User: The target is acylphosphatase from a Planctomycetaceae bacterium.

Target sequence: MTNSKKAMNVIRNRVIFTGRVQGVGFRYATNMQARSYRVGGYVRNLQDGTVELVIEGEREEVAWFIASVQERMTGVIKETNKTIEVASGEFAEFSVLY

Starting nanobody, numbered sequentially along the chain: EVQLVESGGGLVQAGGSLRLFCAASGFLDATLQSAWLRQAPGKRREWVALIGPLGSTFYADSVKDRFTISRDNAKNTVSLQMNSLKPEDTAIYFCARRLPEPRTLWGQGTQVTVSS

Modelled complex:
Amino acid sequence: MTNSKKAMNVIRNRVIFTGRVQGVGFRYATNMQARSYRVGGYVRNLQDGTVELVIEGEREEVAWFIASVQERMTGVIKETNKTIEVASGEFAEFSVLY
Amino acid sequence: EVQLVESGGGLVQAGGSLRLFCAASGFLDATLQSAWLRQAPGKRREWVALIGPLGSTFYADSVKDRFTISRDNAKNTVSLQMNSLKPEDTAIYFCARRLPEPRTLWGQGTQVTVSS
């Protein structure tokens, strides 16, 4: 076991969704889908009209989850911007922030 | 336990094409999220392409417009069409399916080697 192996497998992705993404049940749908994935983090509306999704988990699990959200919300998403960040391990669950 | 079996790998010249296939050894829900990943020597495994339950597809930037993931429900297979291959595409390619008990089912991998 090494800390470098563990750190490489657990990541944080910050995802910004642009489009007609607020007021359409985006946060609710994302939270419901998160129940099927081993991820922690949150989803919230930003004042600029976008939706922010912050996810921590195993690299593969995070990728599965993001793709699930993108597929579910295909009709309202215009652009998806992903940034990889260092995982903190702070999220015990996934939640909606208001 | 159901197993995923990849096929279609091999040696190909740069600029060439290959088609990979992933079959299940038994029954799996045809709508499971499915993907192809690859691992080059000395590098970590990376996502290549993903297909969702509703048929939406997603690709790594490095393969976008060159690779196409598809699903054949009648044959219960997932395939990866790889066009305009580059030496950088040389890797072991793995298929994966996401099971509802949050677990990824992996194939054993198939080698793709692109010579210049």

Reply: All the structures and binding outcomes here are computed predictions rather than measurements.

User: What do S34->T, L54->F and F58->H do to the nanobody?

Reply: This variant is predicted to bind worse, so the starting design remains the baseline. In CDR2, L54 packs against target E71 and hydrogen-bonds to it through the backbone, whereas F54 finds no lasting contact. H58 hydrogen-bonds to target Q70 but gives up the phenylalanine's packing on A67 and E71. Either loss could matter, while position 34 only grazes target W64 with either residue.

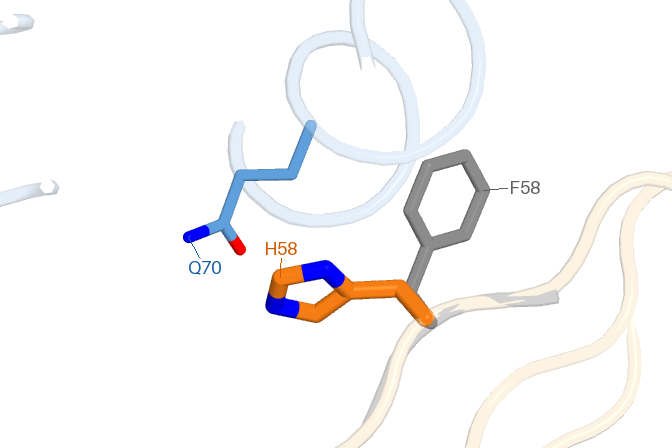
F58->H beside target Q70, with the old binder overlaid on the new pose, the old side chain gray, the new one orange and target residues blue. In every panel, a dashed line is a polar contact in that particular model; a bond that most other predictions lack is treated as absent in the text.

User: What about S34->E with S56->T?

Reply: The modelled interaction gets stronger, and this variant becomes the baseline. Like serine, T56 packs against target E71 and hydrogen-bonds to it through both backbone and hydroxyl. E34, in CDR1, still only brushes target W64. These unchanged contacts do not explain the gain.

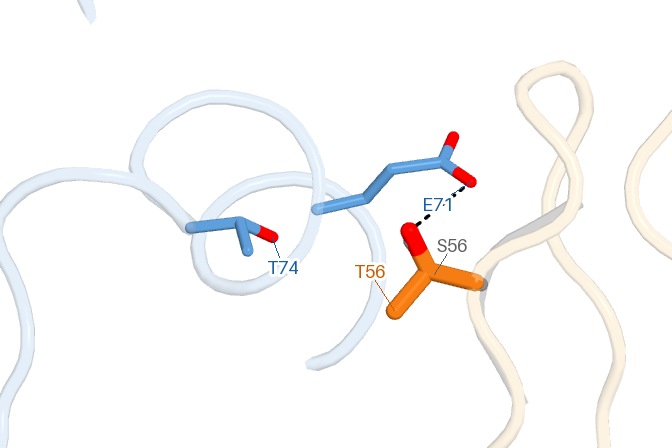
S56->T with target E71 and T74.

User: And F58->S with T104->V?

Reply: Predicted binding is much weaker. Serine loses the ring's packing against target A67 and Q70. In CDR3, valine packs against target W64 but lacks the hydroxyl with which T104 hydrogen-bonds to it. Both losses plausibly contribute, despite a salt bridge gained between binder R45 and target E60.

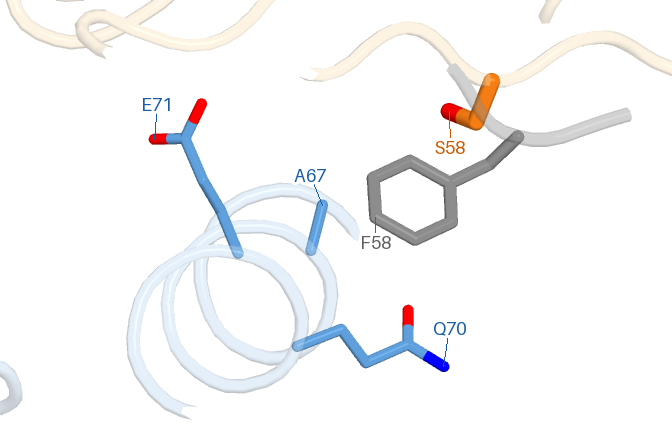
F58->S with target A67, Q70 and E71.

User: How do L28->I, R98->Y and R103->G fare?

Reply: Predicted binding is essentially unchanged, so the baseline stays. In CDR3, Y98 keeps arginine's hydrogen bond to the target S36 backbone and its packing on Y37 and W64, trading a salt bridge with E61 for a hydrogen bond and packing. G103 skims target R38 and E61, and position 28 stays off the interface. Binder E101 gains a salt bridge to target R38 as P102 loses its packing there, so gains and losses may cancel.

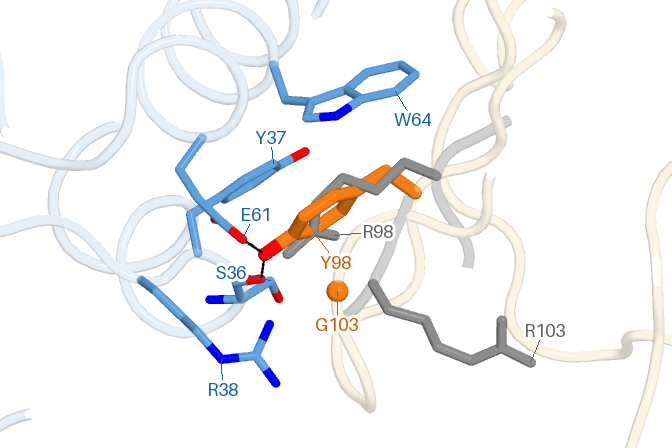
R98->Y and R103->G with target S36, Y37, R38, E61 and W64.

User: What happens with G52->H and F58->W?

Reply: The variant underperforms badly in silico. H52 adds a backbone hydrogen bond to target E71, and W58 packs on Q70 and E71 but leaves A67. Binder Q33 also loses its bond to the target W64 backbone, and W47 its packing on E60. The larger CDR2 rings may disturb how the nanobody sits against the helix.

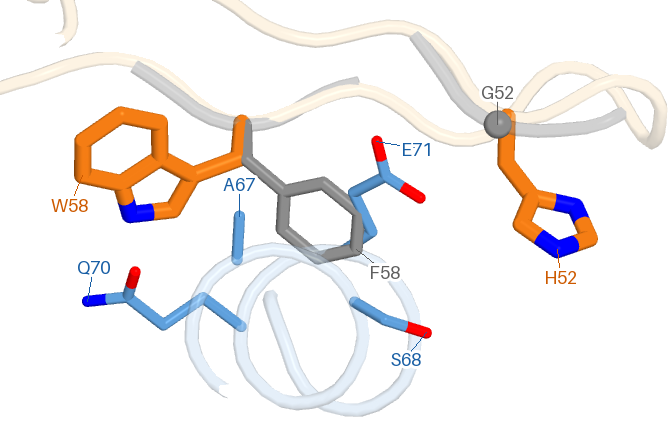
G52->H and F58->W near target A67, Q70 and E71, with the old binder overlaid on the new pose.

User: What about Q33->I with G52->K?

Reply: It is predicted to bind far worse, and its placement is too uncertain to read contacts. Isoleucine cannot make the side-chain hydrogen bonds that Q33 forms with target Y37 and the W64 backbone. Lysine may also be too large for glycine's place beside target E71.

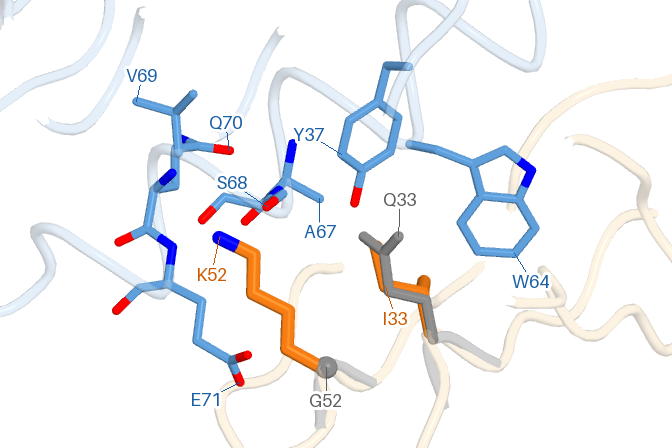
Q33->I and G52->K overlaid on the earlier pose, near target Y37, W64 and E71.

User: And P53->T with T57->L, both in CDR2?

Reply: The pair is computed to be unfavorable. Where proline only grazes target E71, T53 makes a backbone hydrogen bond, and position 57 has no stable contact either way. Binder F58 slips off target A67, which may contribute, but the contacts give no clear explanation.

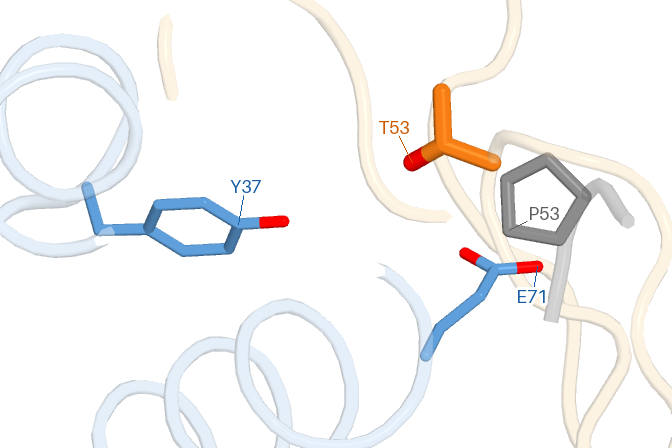
P53->T with target Y37 and E71.

User: How does the nanobody respond to L50->I, T56->L and A96->M?

Reply: The modelled interaction gets much weaker. I50 keeps its packing on target W64 and A67 and adds A63, while M96 packs on W64 as alanine does. L56 reaches target T74 but loses the side-chain hydrogen bond to E71. Binder W47 comes off target E60, so the reshaped side chains may fit poorly despite their added contacts.

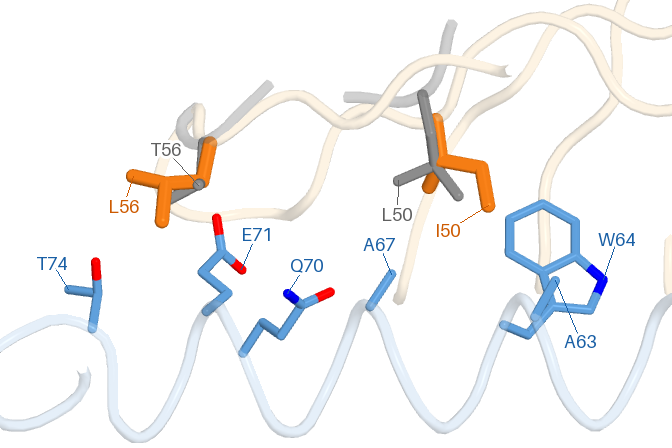
L50->I and T56->L with target A63, W64, A67, E71 and T74.

User: What do Q33->V, L54->R and T56->K do?

Reply: Together they are computed to be strongly unfavorable. V33 loses the hydrogen bonds to target Y37 and W64. R54 gives up leucine's contacts with target E71 and sits near R72, where like charges probably repel. K56 packs on target E71 and T74 but loses threonine's hydrogen bonds, and binder G55 loses its bond to E71 too.

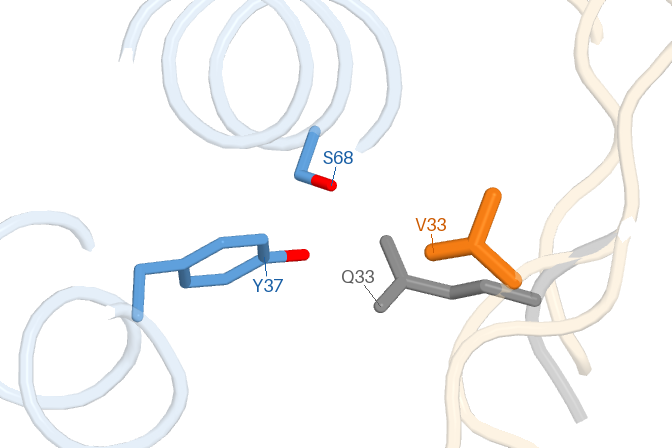
Q33->V near target Y37 and S68, with the old binder overlaid on the new pose.

User: What about G52->Y with L54->V?

Reply: Predicted binding is far weaker, with no reliable pose from which to judge contacts. A tyrosine in place of glycine may crowd the CDR2 turn that holds target E71, and the shorter valine may not reproduce leucine's packing there.

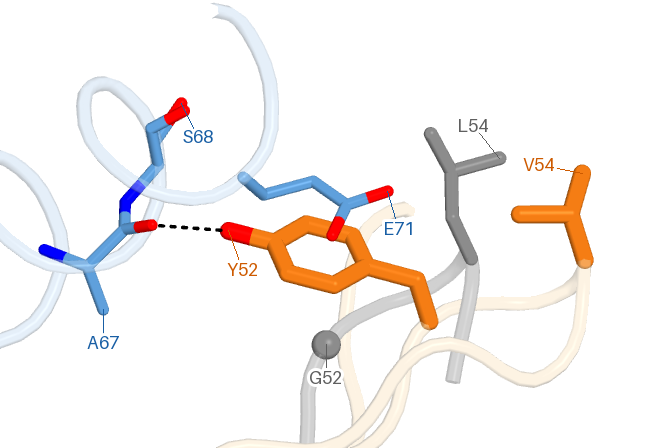
G52->Y and L54->V with target A67, S68 and E71.

User: And R98->Y, E101->G and R103->G, all in CDR3?

Reply: This variant outperforms the baseline in silico and replaces it. Y98 again packs on target Y37, E61 and W64 and hydrogen-bonds to S36 and E61, while G103 stays peripheral. E101 has no stable contact in the old baseline, but G101 bonds to target R38 through its backbone. Since the other two substitutions make little difference alongside L28->I, glycine's flexibility at 101 may be what helps, though it is not tested alone.

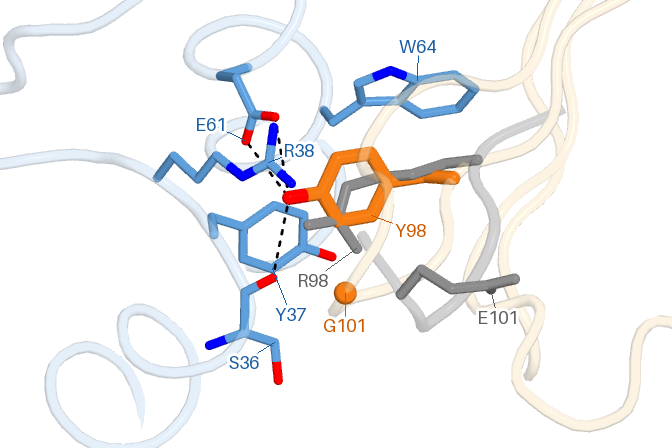
R98->Y and E101->G with target S36, Y37, R38, E61 and W64.

User: What comes of P53->A with P102->R?

Reply: It is predicted to bind better and becomes the baseline. A53 replaces proline's packing on target E71 with a backbone hydrogen bond, something proline has no amide hydrogen to donate. R102 loses a backbone bond to target R38, and binder G101 switches from R38 to the S36 backbone. Removing the prolines may let both loops settle, but the bond at 53 is no guarantee, since T53 makes it in an unfavorable variant.

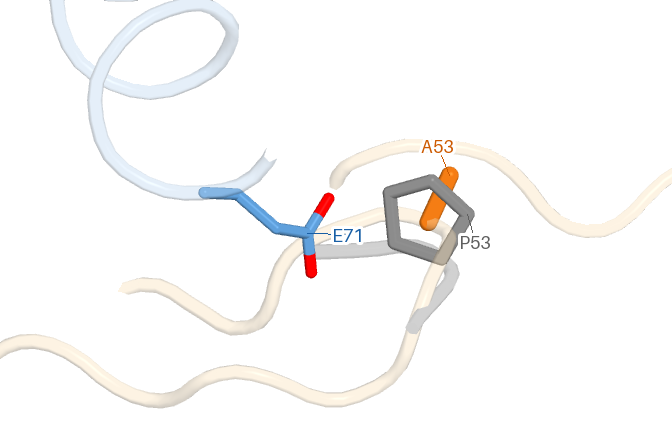
P53->A with target E71.

User: How about F58->E with Y98->R?

Reply: The modelled interaction gets weaker. E58 only skims target A67 and Q70, and brings a negative charge near E71. R98 restores the salt bridge to target E61, but binder G101 loses its bond to S36. Given arginine's showing in earlier baselines, the missing ring at 58 seems the likelier cause.

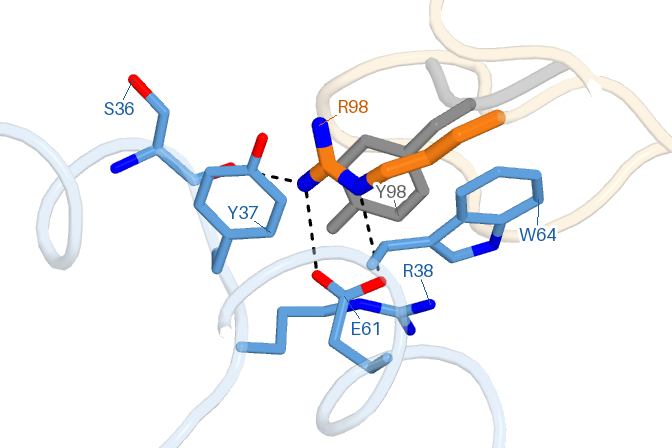
Y98->R with target S36, Y37, R38, E61 and W64.

User: And E34->M, G52->R and F58->S?

Reply: This combination underperforms by a wide margin in silico. R52 packs on target A67 and E71 and hydrogen-bonds to Q70 and the A67 backbone. However, S58 makes no lasting contact and binder L50 leaves target A67, so arginine apparently cannot replace that nonpolar packing. M34 stays at the edge of target W64.

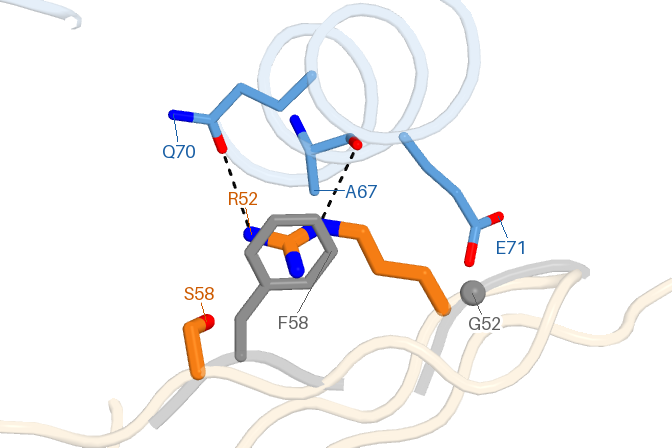
G52->R and F58->S with target A67, Q70 and E71.

User: What does F58->A do with Y98->E?

Reply: Predicted binding is much weaker, and the nanobody shifts position. Alanine loses the packing on target A67, Q70 and E71. E98 hydrogen-bonds to target Y37 and still packs on W64, but loses S36 and E61, whose negative charge may repel it.

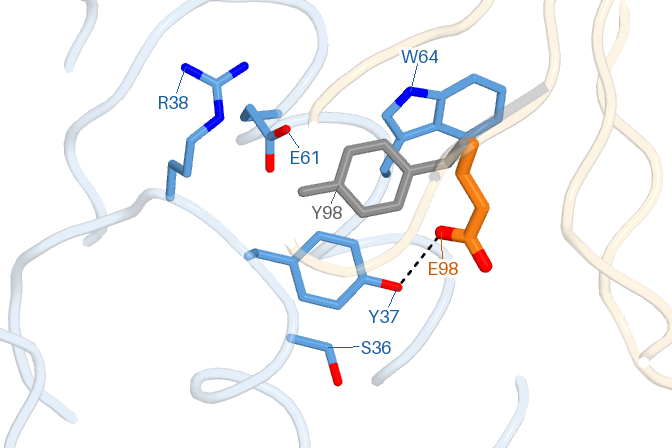
Y98->E with target S36, Y37, R38, E61 and W64.

User: What about F58->L with Y98->Q?

Reply: The pair is computed to be highly unfavorable. L58 retains only target A67, and Q98 only W64, losing both of tyrosine's hydrogen bonds. These smaller side chains probably cover too little of either patch.

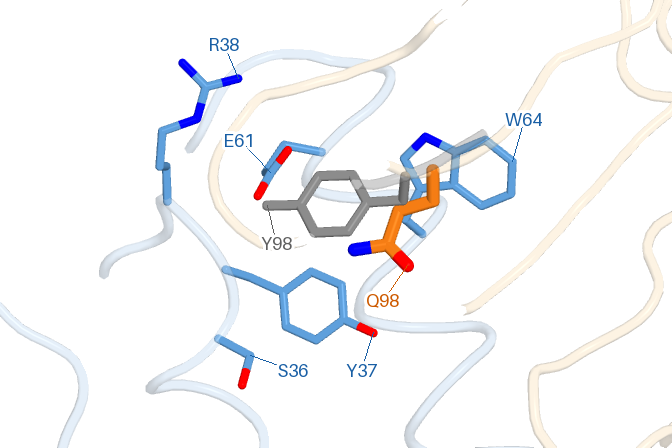
Y98->Q with target S36, Y37, R38, E61 and W64.

User: And L50->E with Y98->F?

Reply: That variant is predicted to bind worse. F98 preserves the ring packing but, without a hydroxyl, loses the bonds to target S36 and E61. In CDR2, E50 leaves target A67 and puts a charge against the largely nonpolar W64. Either could account for the drop.

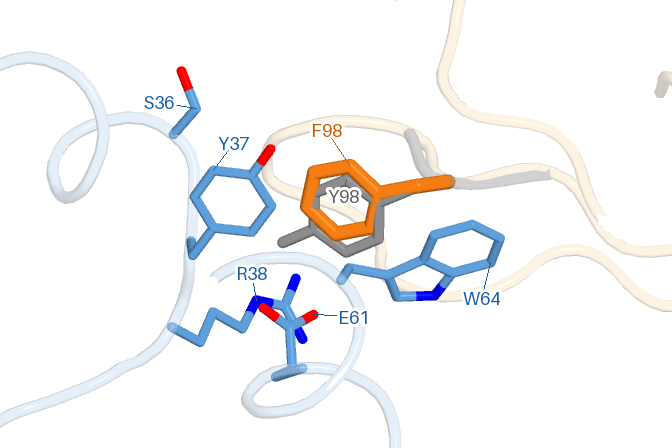
Y98->F with target S36, Y37, R38, E61 and W64.

User: How do F58->I, P100->G and G101->P turn out?

Reply: They underperform in silico. I58 packs on target A67 and Q70 but misses E71. G100 brushes target R38 instead of S36, and P101 bonds to R38 in place of glycine's bond to S36. Binder Y98 loses its bond to target S36 as well, suggesting that moving the proline reshapes CDR3.

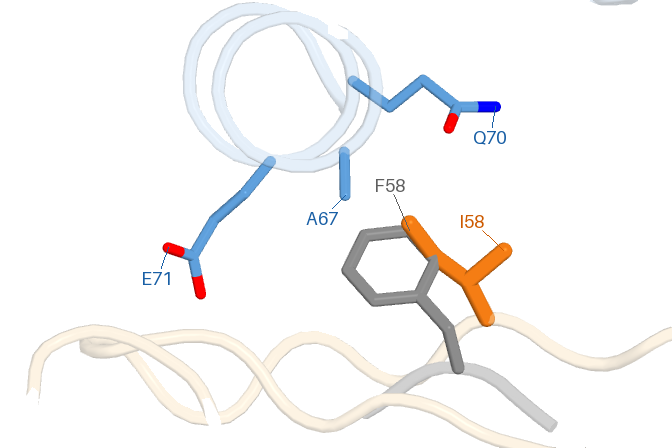
F58->I with target A67, Q70 and E71.

User: What about T56->F with R97->L?

Reply: The modelled interaction is about the same, so the baseline stays. F56 keeps the backbone bond and packing with target E71 but loses the hydroxyl's bond, which suggests that bond is dispensable or the ring compensates. Position 97 only grazes target W64 with either residue.

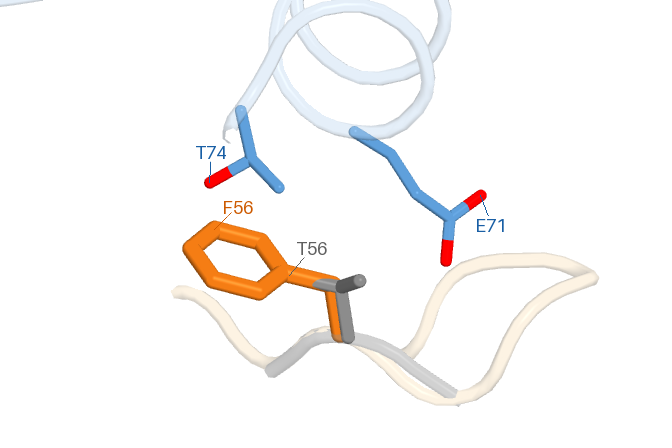
T56->F with target E71 and T74.

User: Which design is best overall?

Reply: It is the one carrying S34->E, P53->A, S56->T, R98->Y, E101->G, P102->R and R103->G. It is predicted to bind far better than the starting nanobody, with a confidently modelled interface.

Its sequence is: EVQLVESGGGLVQAGGSLRLFCAASGFLDATLQEAWLRQAPGKRREWVALIGALGTTFYADSVKDRFTISRDNAKNTVSLQMNSLKPEDTAIYFCARYLPGRGTLWGQGTQVTVSS

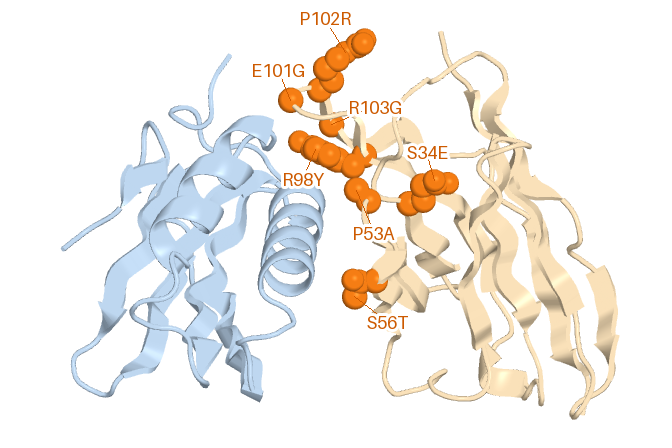
The whole final complex, with the target pale blue, the binder pale orange and side chains that differ from the start as orange spheres.

User: What does this target want from a binder?

Reply: The predictions favor nonpolar packing around target W64, supplied by binder A35, W47, L50 and A96, with hydrogen bonds from Q33 and T104. At target E71, they favor backbone hydrogen bonds from binder residues 53 to 56, with glycine at 52, alanine at 53 and leucine at 54. Position 56 accommodates serine, threonine or phenylalanine.

Binder position 58 appears to need phenylalanine to cover target A67, Q70 and E71, as every variant replacing it is predicted to bind worse. At 98, the predictions favor a side chain that both packs and hydrogen-bonds around target S36, Y37, E61 and W64, as tyrosine and arginine do, with a flexible glycine nearby at 101.

They disfavor bulk at binder position 52, nonpolar replacements for Q33, acidic residues at 50, 58 or 98, and positive charge at 54 beside target R72. Because the substitutions all come in groups, these preferences for individual positions remain inferences.